# Side-chain swaps in a nanobody against acylphosphatase

The target was an acylphosphatase from Bacteroidota.

Target sequence: MVCYQIRVVGKVQGVFYRASTKTVADELGVKGWVKNELDGSVLIEAEGTKDKLIDLMAWCKKGPLHAKVDSIERTEVDLKHHNVFLIRH

Starting nanobody, numbered sequentially like the target: QVQLVESGGALVQPGGSLRLSCAASGFIIRYSEMRWYRQAPGKEREWVAGIEGVTGDTKYEDSVKGRFTISRDDARNTVYLQMNSLKPEDTAVYYCAKVILDNDKIASVYWGQGTQVTVSS

The two are predicted to dock like this:
């Protein structure tokens, strides 16, 4: 079990990125949250096995249909013991 | 638990066709790097074809280009290898693999049990 914070930069707000991320995370069994940042990025905190988080990040690089992802950055953080995946604001 | 179960291997004549299937469980193939490998008697296992998860982009080893097609059915969580114009040198055990790539480097590989393809008259 590891926990990553993933910052997604690009045209990623107002394109259903957060809702789509929750759908993917729930399918993968990844816990945590996703929120929009004031600078226009999307921030994800994702907790699960490394293999599942790699799968999630592969999706994050593409995003939903109308997103244009310029880059993602990941940082490993301490485990938080998330039980669900939530959308935050 | 990642599981990969190959099927569809058979004895076929040269010039024939086969479709291999790889049923996946314990993960979602839509997000995964999936590959086919093969191992002929007395040889090392070699890469044959791959399909990149999110994009669906495909790549092929040179000797199978134009003859083999990798595809997937996301709803059935299954990967396929359509093999046309089969040749005796295609005889091998074919393995489905889930490949974990971290920064474009292979971090780990999950293997199926393999399915035997024999091309002979």
């Amino acid at each position: 079990m590891v926990c990553y914070q993933i910052r997604v930069v690009g045209k990623v707000q107002g394109v259903f990125y957060r809702a789509s991320t929750k759908t993917v995370a729930d399918e993968l069994g990844v816990k945590g949250w996703v929120k929009n940042e004031l600078d226009g990025s999307v921030l994800i905190e994702a907790e699960g096995t490394k293999d599942k988080l790699i799968d999630l990040m592969a999706w994050c690089k593409k995003g939903p249909l109308h997103a244009k992802v310029d880059s993602i950055e990941r940082t490993e953080v301490d485990l938080k013991h998330h039980n669900v995946f939530l959308i935050r604001h | 638990q990642v599981q990969l179960v190959e099927s569809g291997g058979a004895l076929v004549q040269p010039g024939g066709s086969l479709r291999l299937s790889c049923a996946a469980s314990g993960f979602i193939i839509r997000y995964s790097e999936m590959r086919w490998y093969r191992q002929a008697p007395g040889k090392e296992r070699e890469w044959v074809a791959g399909i990149e998860g999110v994009t669906g982009d495909t790549k092929y080893e040179d000797s199978v280009k134009g003859r083999f097609t990798i595809s997937r059915d996301d709803a059935r969580n299954t990967v396929y290898l359509q093999m046309n114009s089969l040749k005796p040198e295609d005889t091998a055990v074919y393995y489905c693999a889930k490949v974990i790539l971290d920064n474009d480097k292979i971090a780990s590989v999950y293997w199926g049990q393999g399915t035997q393809v024999t091309v002979s008259s």

All structures and outcomes here were computed from predicted models of the interface, and none was measured.

## 1. p.Tyr31Phe

In the nanobody's CDR1, Tyr31 lay against the target's Val24, Leu28 and Trp59 and hydrogen-bonded to Glu27. With phenylalanine there, the candidate ranked about level with the starting design, which remained the parent.

Phe31 kept the three hydrophobic partners and also touched the target's Glu27 and Asp55. The hydrogen bond disappeared, as did a salt bridge between binder Asp102 and target Lys50. The ring probably mattered more than its hydroxyl.

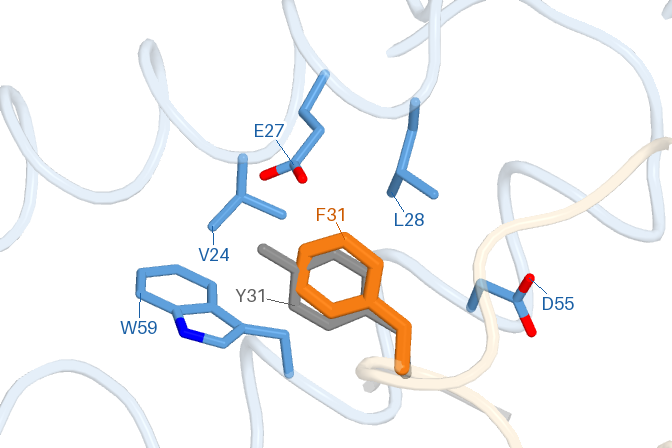
The p.Tyr31Phe swap, with the old side chain gray, the new one orange, and target Val24, Glu27, Leu28, Asp55 and Trp59 blue. Here and below, any dashes link polar atoms that lie close in one sampled model; the text follows the consensus of the predictions, so the two can differ.

## 2. p.Ile100Leu

Ile100, in CDR3, rested on the target's Asp51 and Ile54. The leucine candidate ranked better and became the parent.

Leu100 met the same two residues, so no new partner explained the gain. Leucine branches farther from the backbone and may have fitted this helical surface more comfortably.

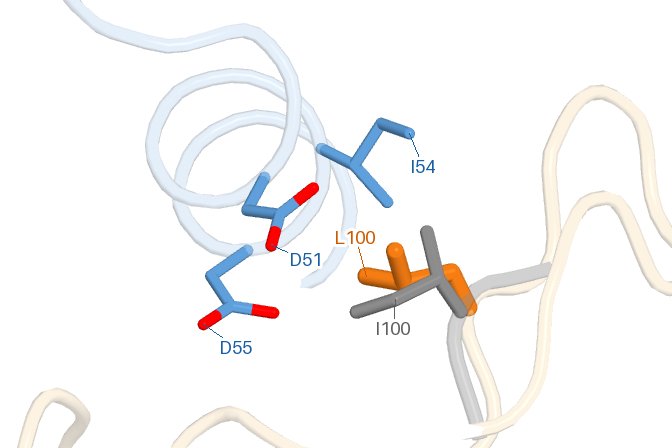
The p.Ile100Leu swap beside target Asp51, Ile54 and Asp55.

## 3. p.Ala107Glu

Ala107 of CDR3 had no consistent contact with the target. Glutamate improved the ranking and was carried forward.

Glu107 formed a salt bridge with the target's Lys50. The longer, acidic side chain apparently made use of a positive charge that alanine could neither reach nor complement.

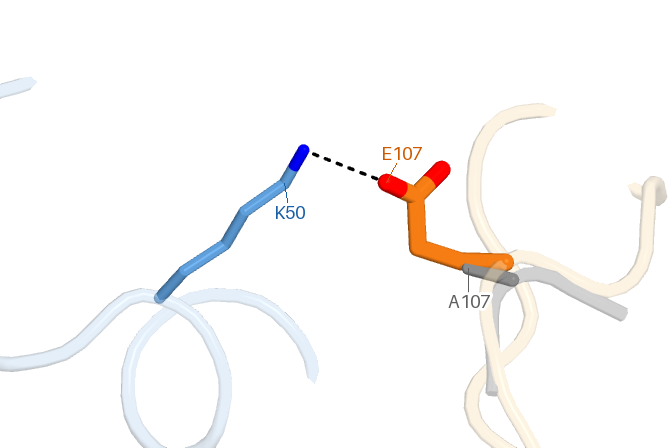
The p.Ala107Glu swap beside target Lys50.

## 4. p.Ser32Ala

Ser32, in CDR1, only grazed the target's Asp55. Alanine left the ranking essentially unchanged, and the parent was kept.

Ala32 had no lasting target contact, which suggested that the serine's light touch had contributed little.

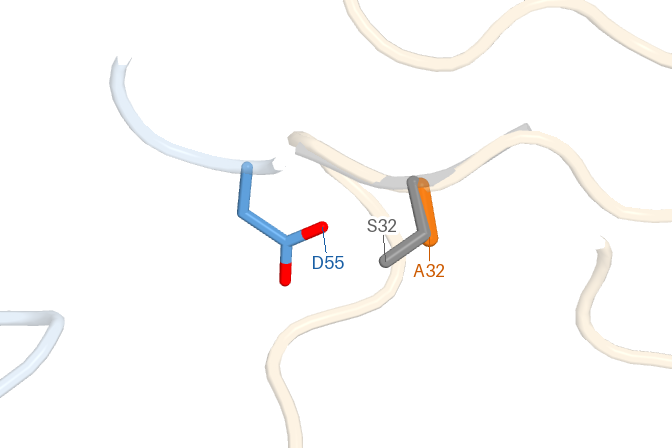
The p.Ser32Ala swap near target Asp55.

## 5. p.Lys98Glu

Lys98 of CDR3 made a salt bridge with the target's Asp55. Reversing its charge gave a candidate that ranked far worse than the parent.

No reliable binding arrangement was predicted, so new contacts could not be assigned. The swap presumably replaced an attraction with repulsion between two carboxylates.

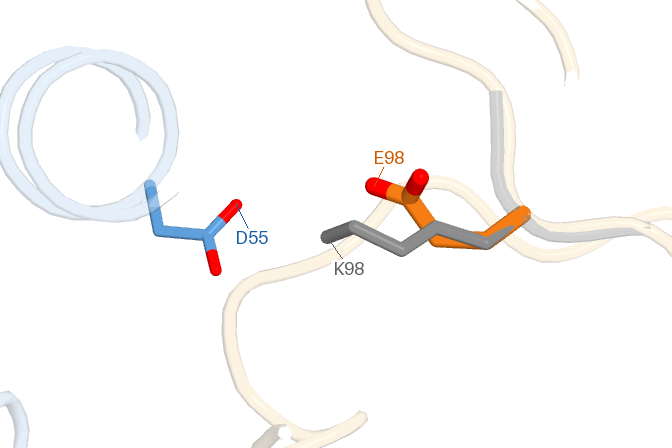
The p.Lys98Glu variant laid onto the parent's pose, with target Asp55.

## 6. p.Ser32Gly

This swap removed the side chain of Ser32, which lightly touched the target's Asp55. The candidate ranked much like the parent and was not adopted.

Gly32 still brushed Asp55, and binder Glu107 gained a contact with target Ile54. As with alanine, the serine hydroxyl seemed dispensable.

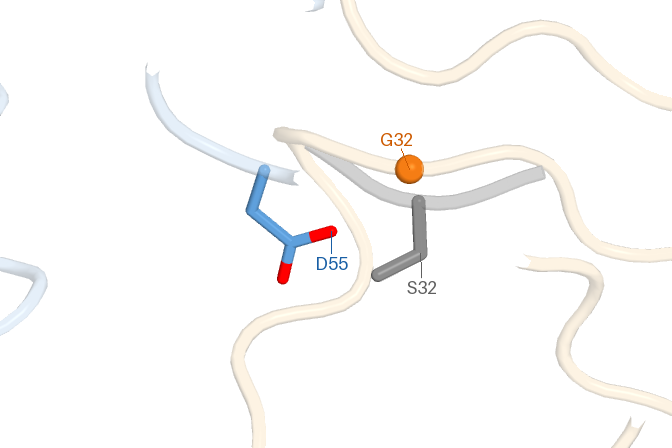
The p.Ser32Gly swap near target Asp55.

## 7. p.Lys98Gly

Glycine replaced Lys98, the salt-bridge partner of the target's Asp55. This candidate ranked far worse.

Again the prediction gave no trustworthy placement of the nanobody. Since glycine brings no negative charge, repulsion could not explain both results at this position. Loss of the lysine was the likely common cause, though glycine may also have loosened the loop.

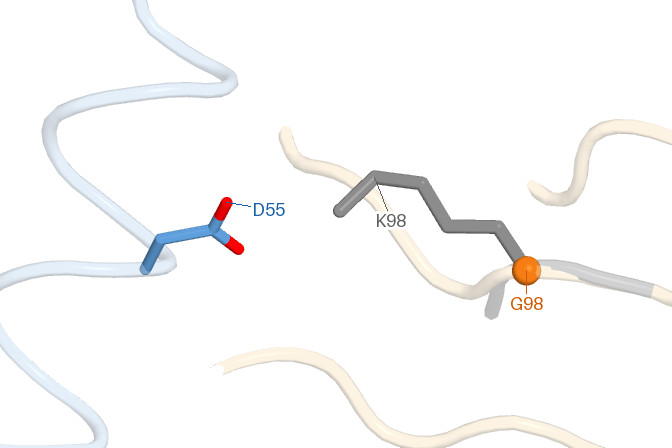
The p.Lys98Gly variant laid onto the parent's pose, with target Asp55.

## 8. p.Leu101Tyr

Leu101, in CDR3, made only marginal contact with the target's Ile54. Tyrosine ranked worse, so leucine stayed.

Tyr101 touched Ile54 just as faintly, and the contacts did not explain the drop. The larger ring may have been awkward for the loop itself.

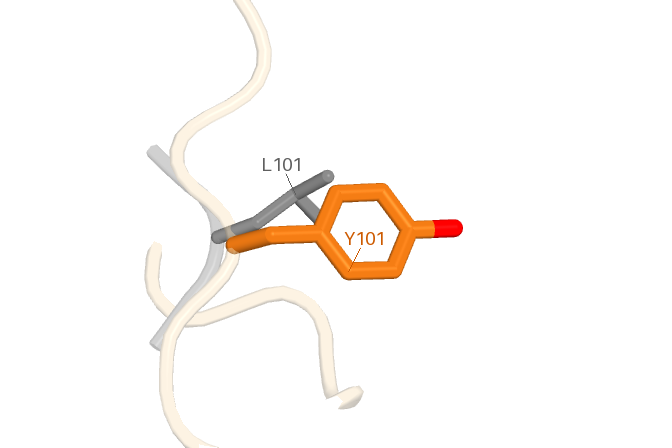
The p.Leu101Tyr swap, with no target residue close enough to be drawn.

## 9. p.Leu100Thr

The parent's Leu100 sat against the target's Asp51 and Ile54. Threonine in its place lowered the ranking.

Thr100 reached both residues, and binder Glu107 added packing against target Lys50. Being smaller and more polar, threonine probably covered Ile54 less well. It also shares isoleucine's branch near the backbone, and both ranked below leucine.

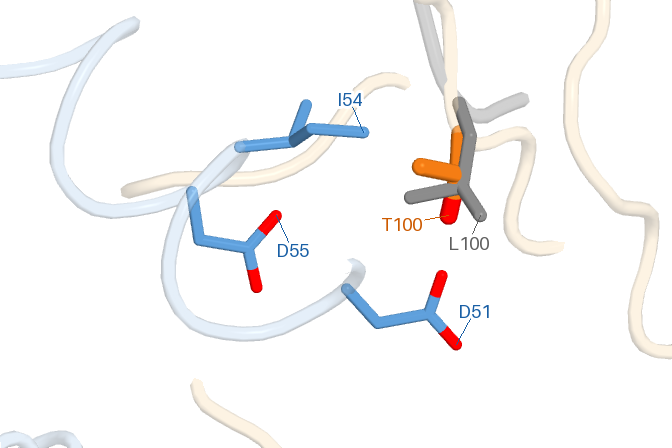
The p.Leu100Thr swap beside target Asp51, Ile54 and Asp55.

## 10. p.Arg30Asn

Arg30 of CDR1 formed a salt bridge with the target's Glu27. The asparagine candidate ranked worse than the parent.

Short and neutral, Asn30 found no regular partner. Binder Tyr110 also lost its hydrogen bond and packing with target Asp51, so the cost may have extended beyond the missing charge pair.

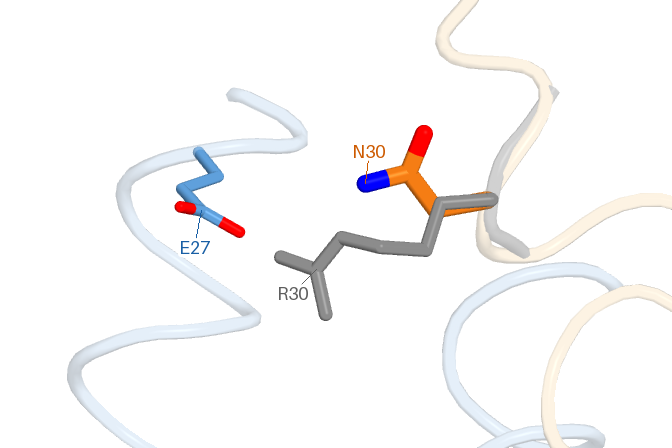
The p.Arg30Asn swap near target Glu27.

## 11. p.Gly53Ala

Gly53, in CDR2, made no persistent contact with the target. With alanine, the candidate ranked far better and became the parent, retaining Leu100 and Glu107.

Ala53 merely brushed the target's Ala58, too little to explain so large a gain. Alanine restricts backbone motion and may have steadied the loop carrying the binder's neighbouring Val54.

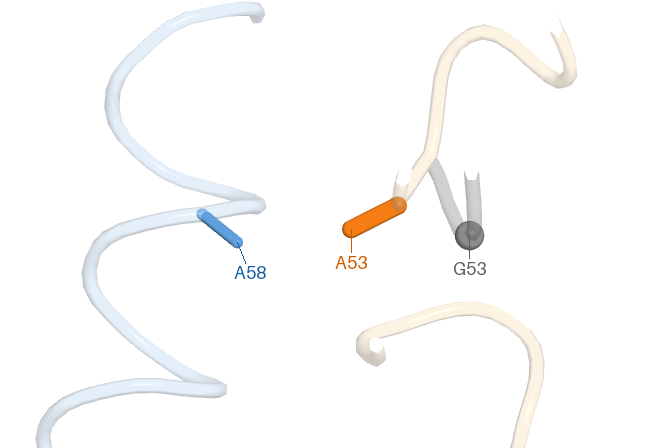
The p.Gly53Ala swap beside target Ala58.

## 12. p.Ser32Ala

In the new parent, Ser32 still skimmed the target's Asp55. Swapping it for alanine made no appreciable difference to the ranking, and serine remained.

Ala32 again lacked a stable contact. The position appeared tolerant of small residues, whether the binder carried Gly53 or Ala53.

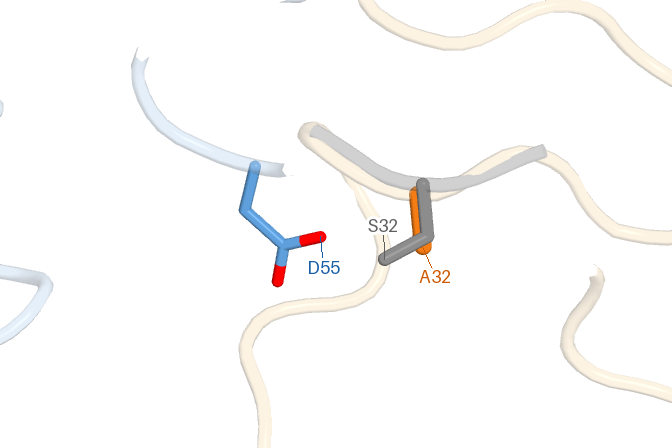
The p.Ser32Ala swap, shown with target Asp55.

## 13. p.Asp102Asn

Asp102 of CDR3 made salt bridges to both Lys50 and Arg74 of the target. Its neutral counterpart, asparagine, ranked far worse.

Asn102 held only a hydrogen bond to Arg74, and added packing of binder Glu107 against target Lys50 did not compensate. Aspartate and asparagine are nearly the same shape, which pointed to charge as the important property.

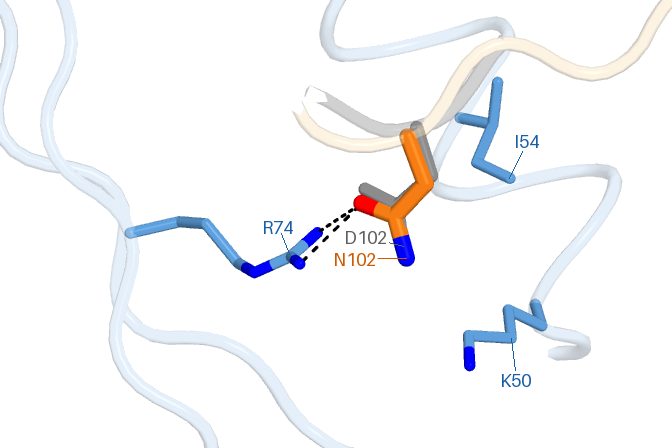
The p.Asp102Asn swap with target Lys50, Ile54 and Arg74.

## 14. p.Val54Leu

The binder's Val54, in CDR2, nestled against the target's Ala58, Trp59 and Lys62. Leucine put the candidate far below the parent in the ranking.

Leu54 retained only Trp59. Elsewhere, binder Ser32 gained a hydrogen bond to target Asp55 and binder Glu107 packed against target Lys50, while binder Tyr110 lost its hydrogen bond to target Asp51. The longer side chain may have fitted poorly and shifted the interface.

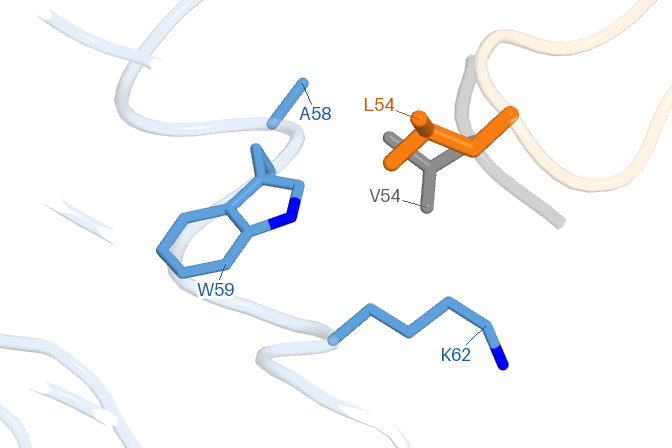
The p.Val54Leu swap with target Ala58, Trp59 and Lys62.

## 15. p.Ile29Val

Ile29 of CDR1 did not consistently touch the target. The valine candidate ranked about the same, and the parent stood.

Val29 had no regular target contact either. Removing one carbon there apparently did little to disturb the binder's adjacent Arg30 and Tyr31.

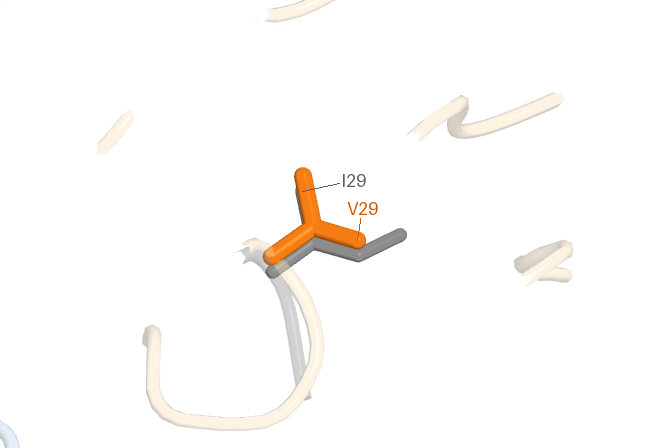
The p.Ile29Val swap, with no target residue near enough to be drawn.

## 16. p.Val54Ala

Alanine replaced the binder's Val54, which contacted the target's Ala58, Trp59 and Lys62. The result ranked worse than the parent.

Ala54 leaned on Trp59 alone. Where leucine had seemed too long, a single methyl group was probably too small to span the patch.

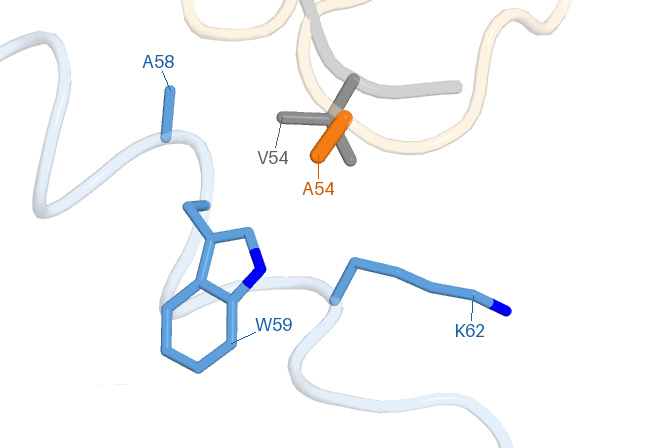
The p.Val54Ala swap with target Ala58, Trp59 and Lys62.

## 17. p.Asn103Thr

Asn103, in CDR3, just reached the target's Arg74. A worse ranking followed the swap to threonine.

Thr103 had no sustained target contact, but losing so faint a touch was a weak explanation. Branched threonine may have favored a different backbone shape next to the binder's Asp102.

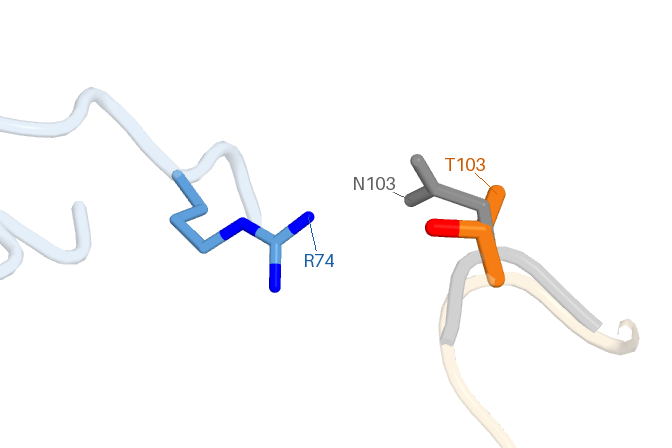
The p.Asn103Thr swap near target Arg74.

## 18. p.Val54Ser

Serine took the place of the binder's Val54, which lay on the target's Ala58, Trp59 and Lys62. The candidate ranked worse, and valine was kept.

Ser54 only grazed Ala58 and Trp59. All three replacements at this position lost part of valine's packing, suggesting that the patch favored its particular size and shape.

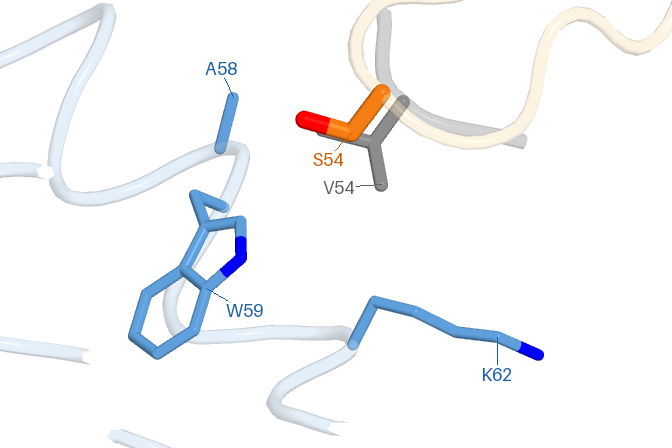
The p.Val54Ser swap with target Ala58, Trp59 and Lys62.

## The best design and what the target favors

The best design was candidate 11, carrying p.Gly53Ala + p.Ile100Leu + p.Ala107Glu. It ranked far better than the start, and its interface was predicted with confidence.

Final sequence: QVQLVESGGALVQPGGSLRLSCAASGFIIRYSEMRWYRQAPGKEREWVAGIEAVTGDTKYEDSVKGRFTISRDDARNTVYLQMNSLKPEDTAVYYCAKVLLDNDKIESVYWGQGTQVTVSS

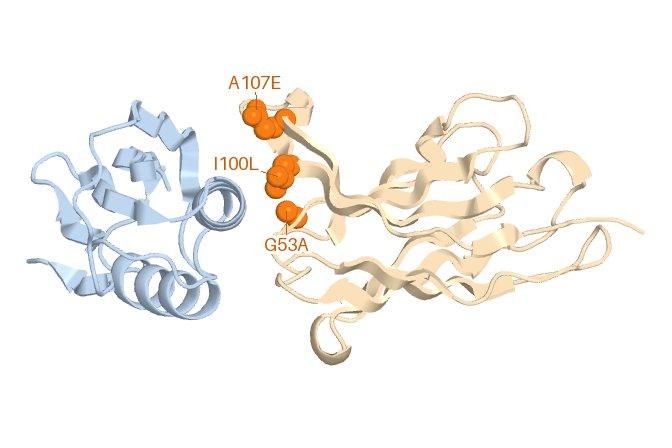
The final complex, with the target pale blue, the binder pale orange and the side chains that differ from the start as orange spheres.

The predictions favored a binder that matched the charges on this mostly helical site. Binder Lys98 and Arg30 supplied positive charges for target Asp55 and Glu27. Acidic Asp102 paired with target Lys50 and Arg74, and binder Glu107 gave Lys50 a second partner.

They also favored well-fitted packing: an aromatic ring at binder position 31 against target Val24, Leu28 and Trp59, valine at 54 against target Ala58, Trp59 and Lys62, and leucine at 100 against target Asp51 and Ile54. Alanine was strongly preferred to glycine at 53. Binder Ile28 and Tyr110 contacted target Glu27 and Asp51, respectively, but were never varied.

The small swaps at binder positions 29 and 32 made little difference. By these predictions, the changes most worth avoiding were removing or reversing the charge at 98, neutralizing 102 and lengthening Val54 to leucine. Smaller residues at 54, asparagine at 30, threonine at 100 or 103, and tyrosine at 101 were also disfavored.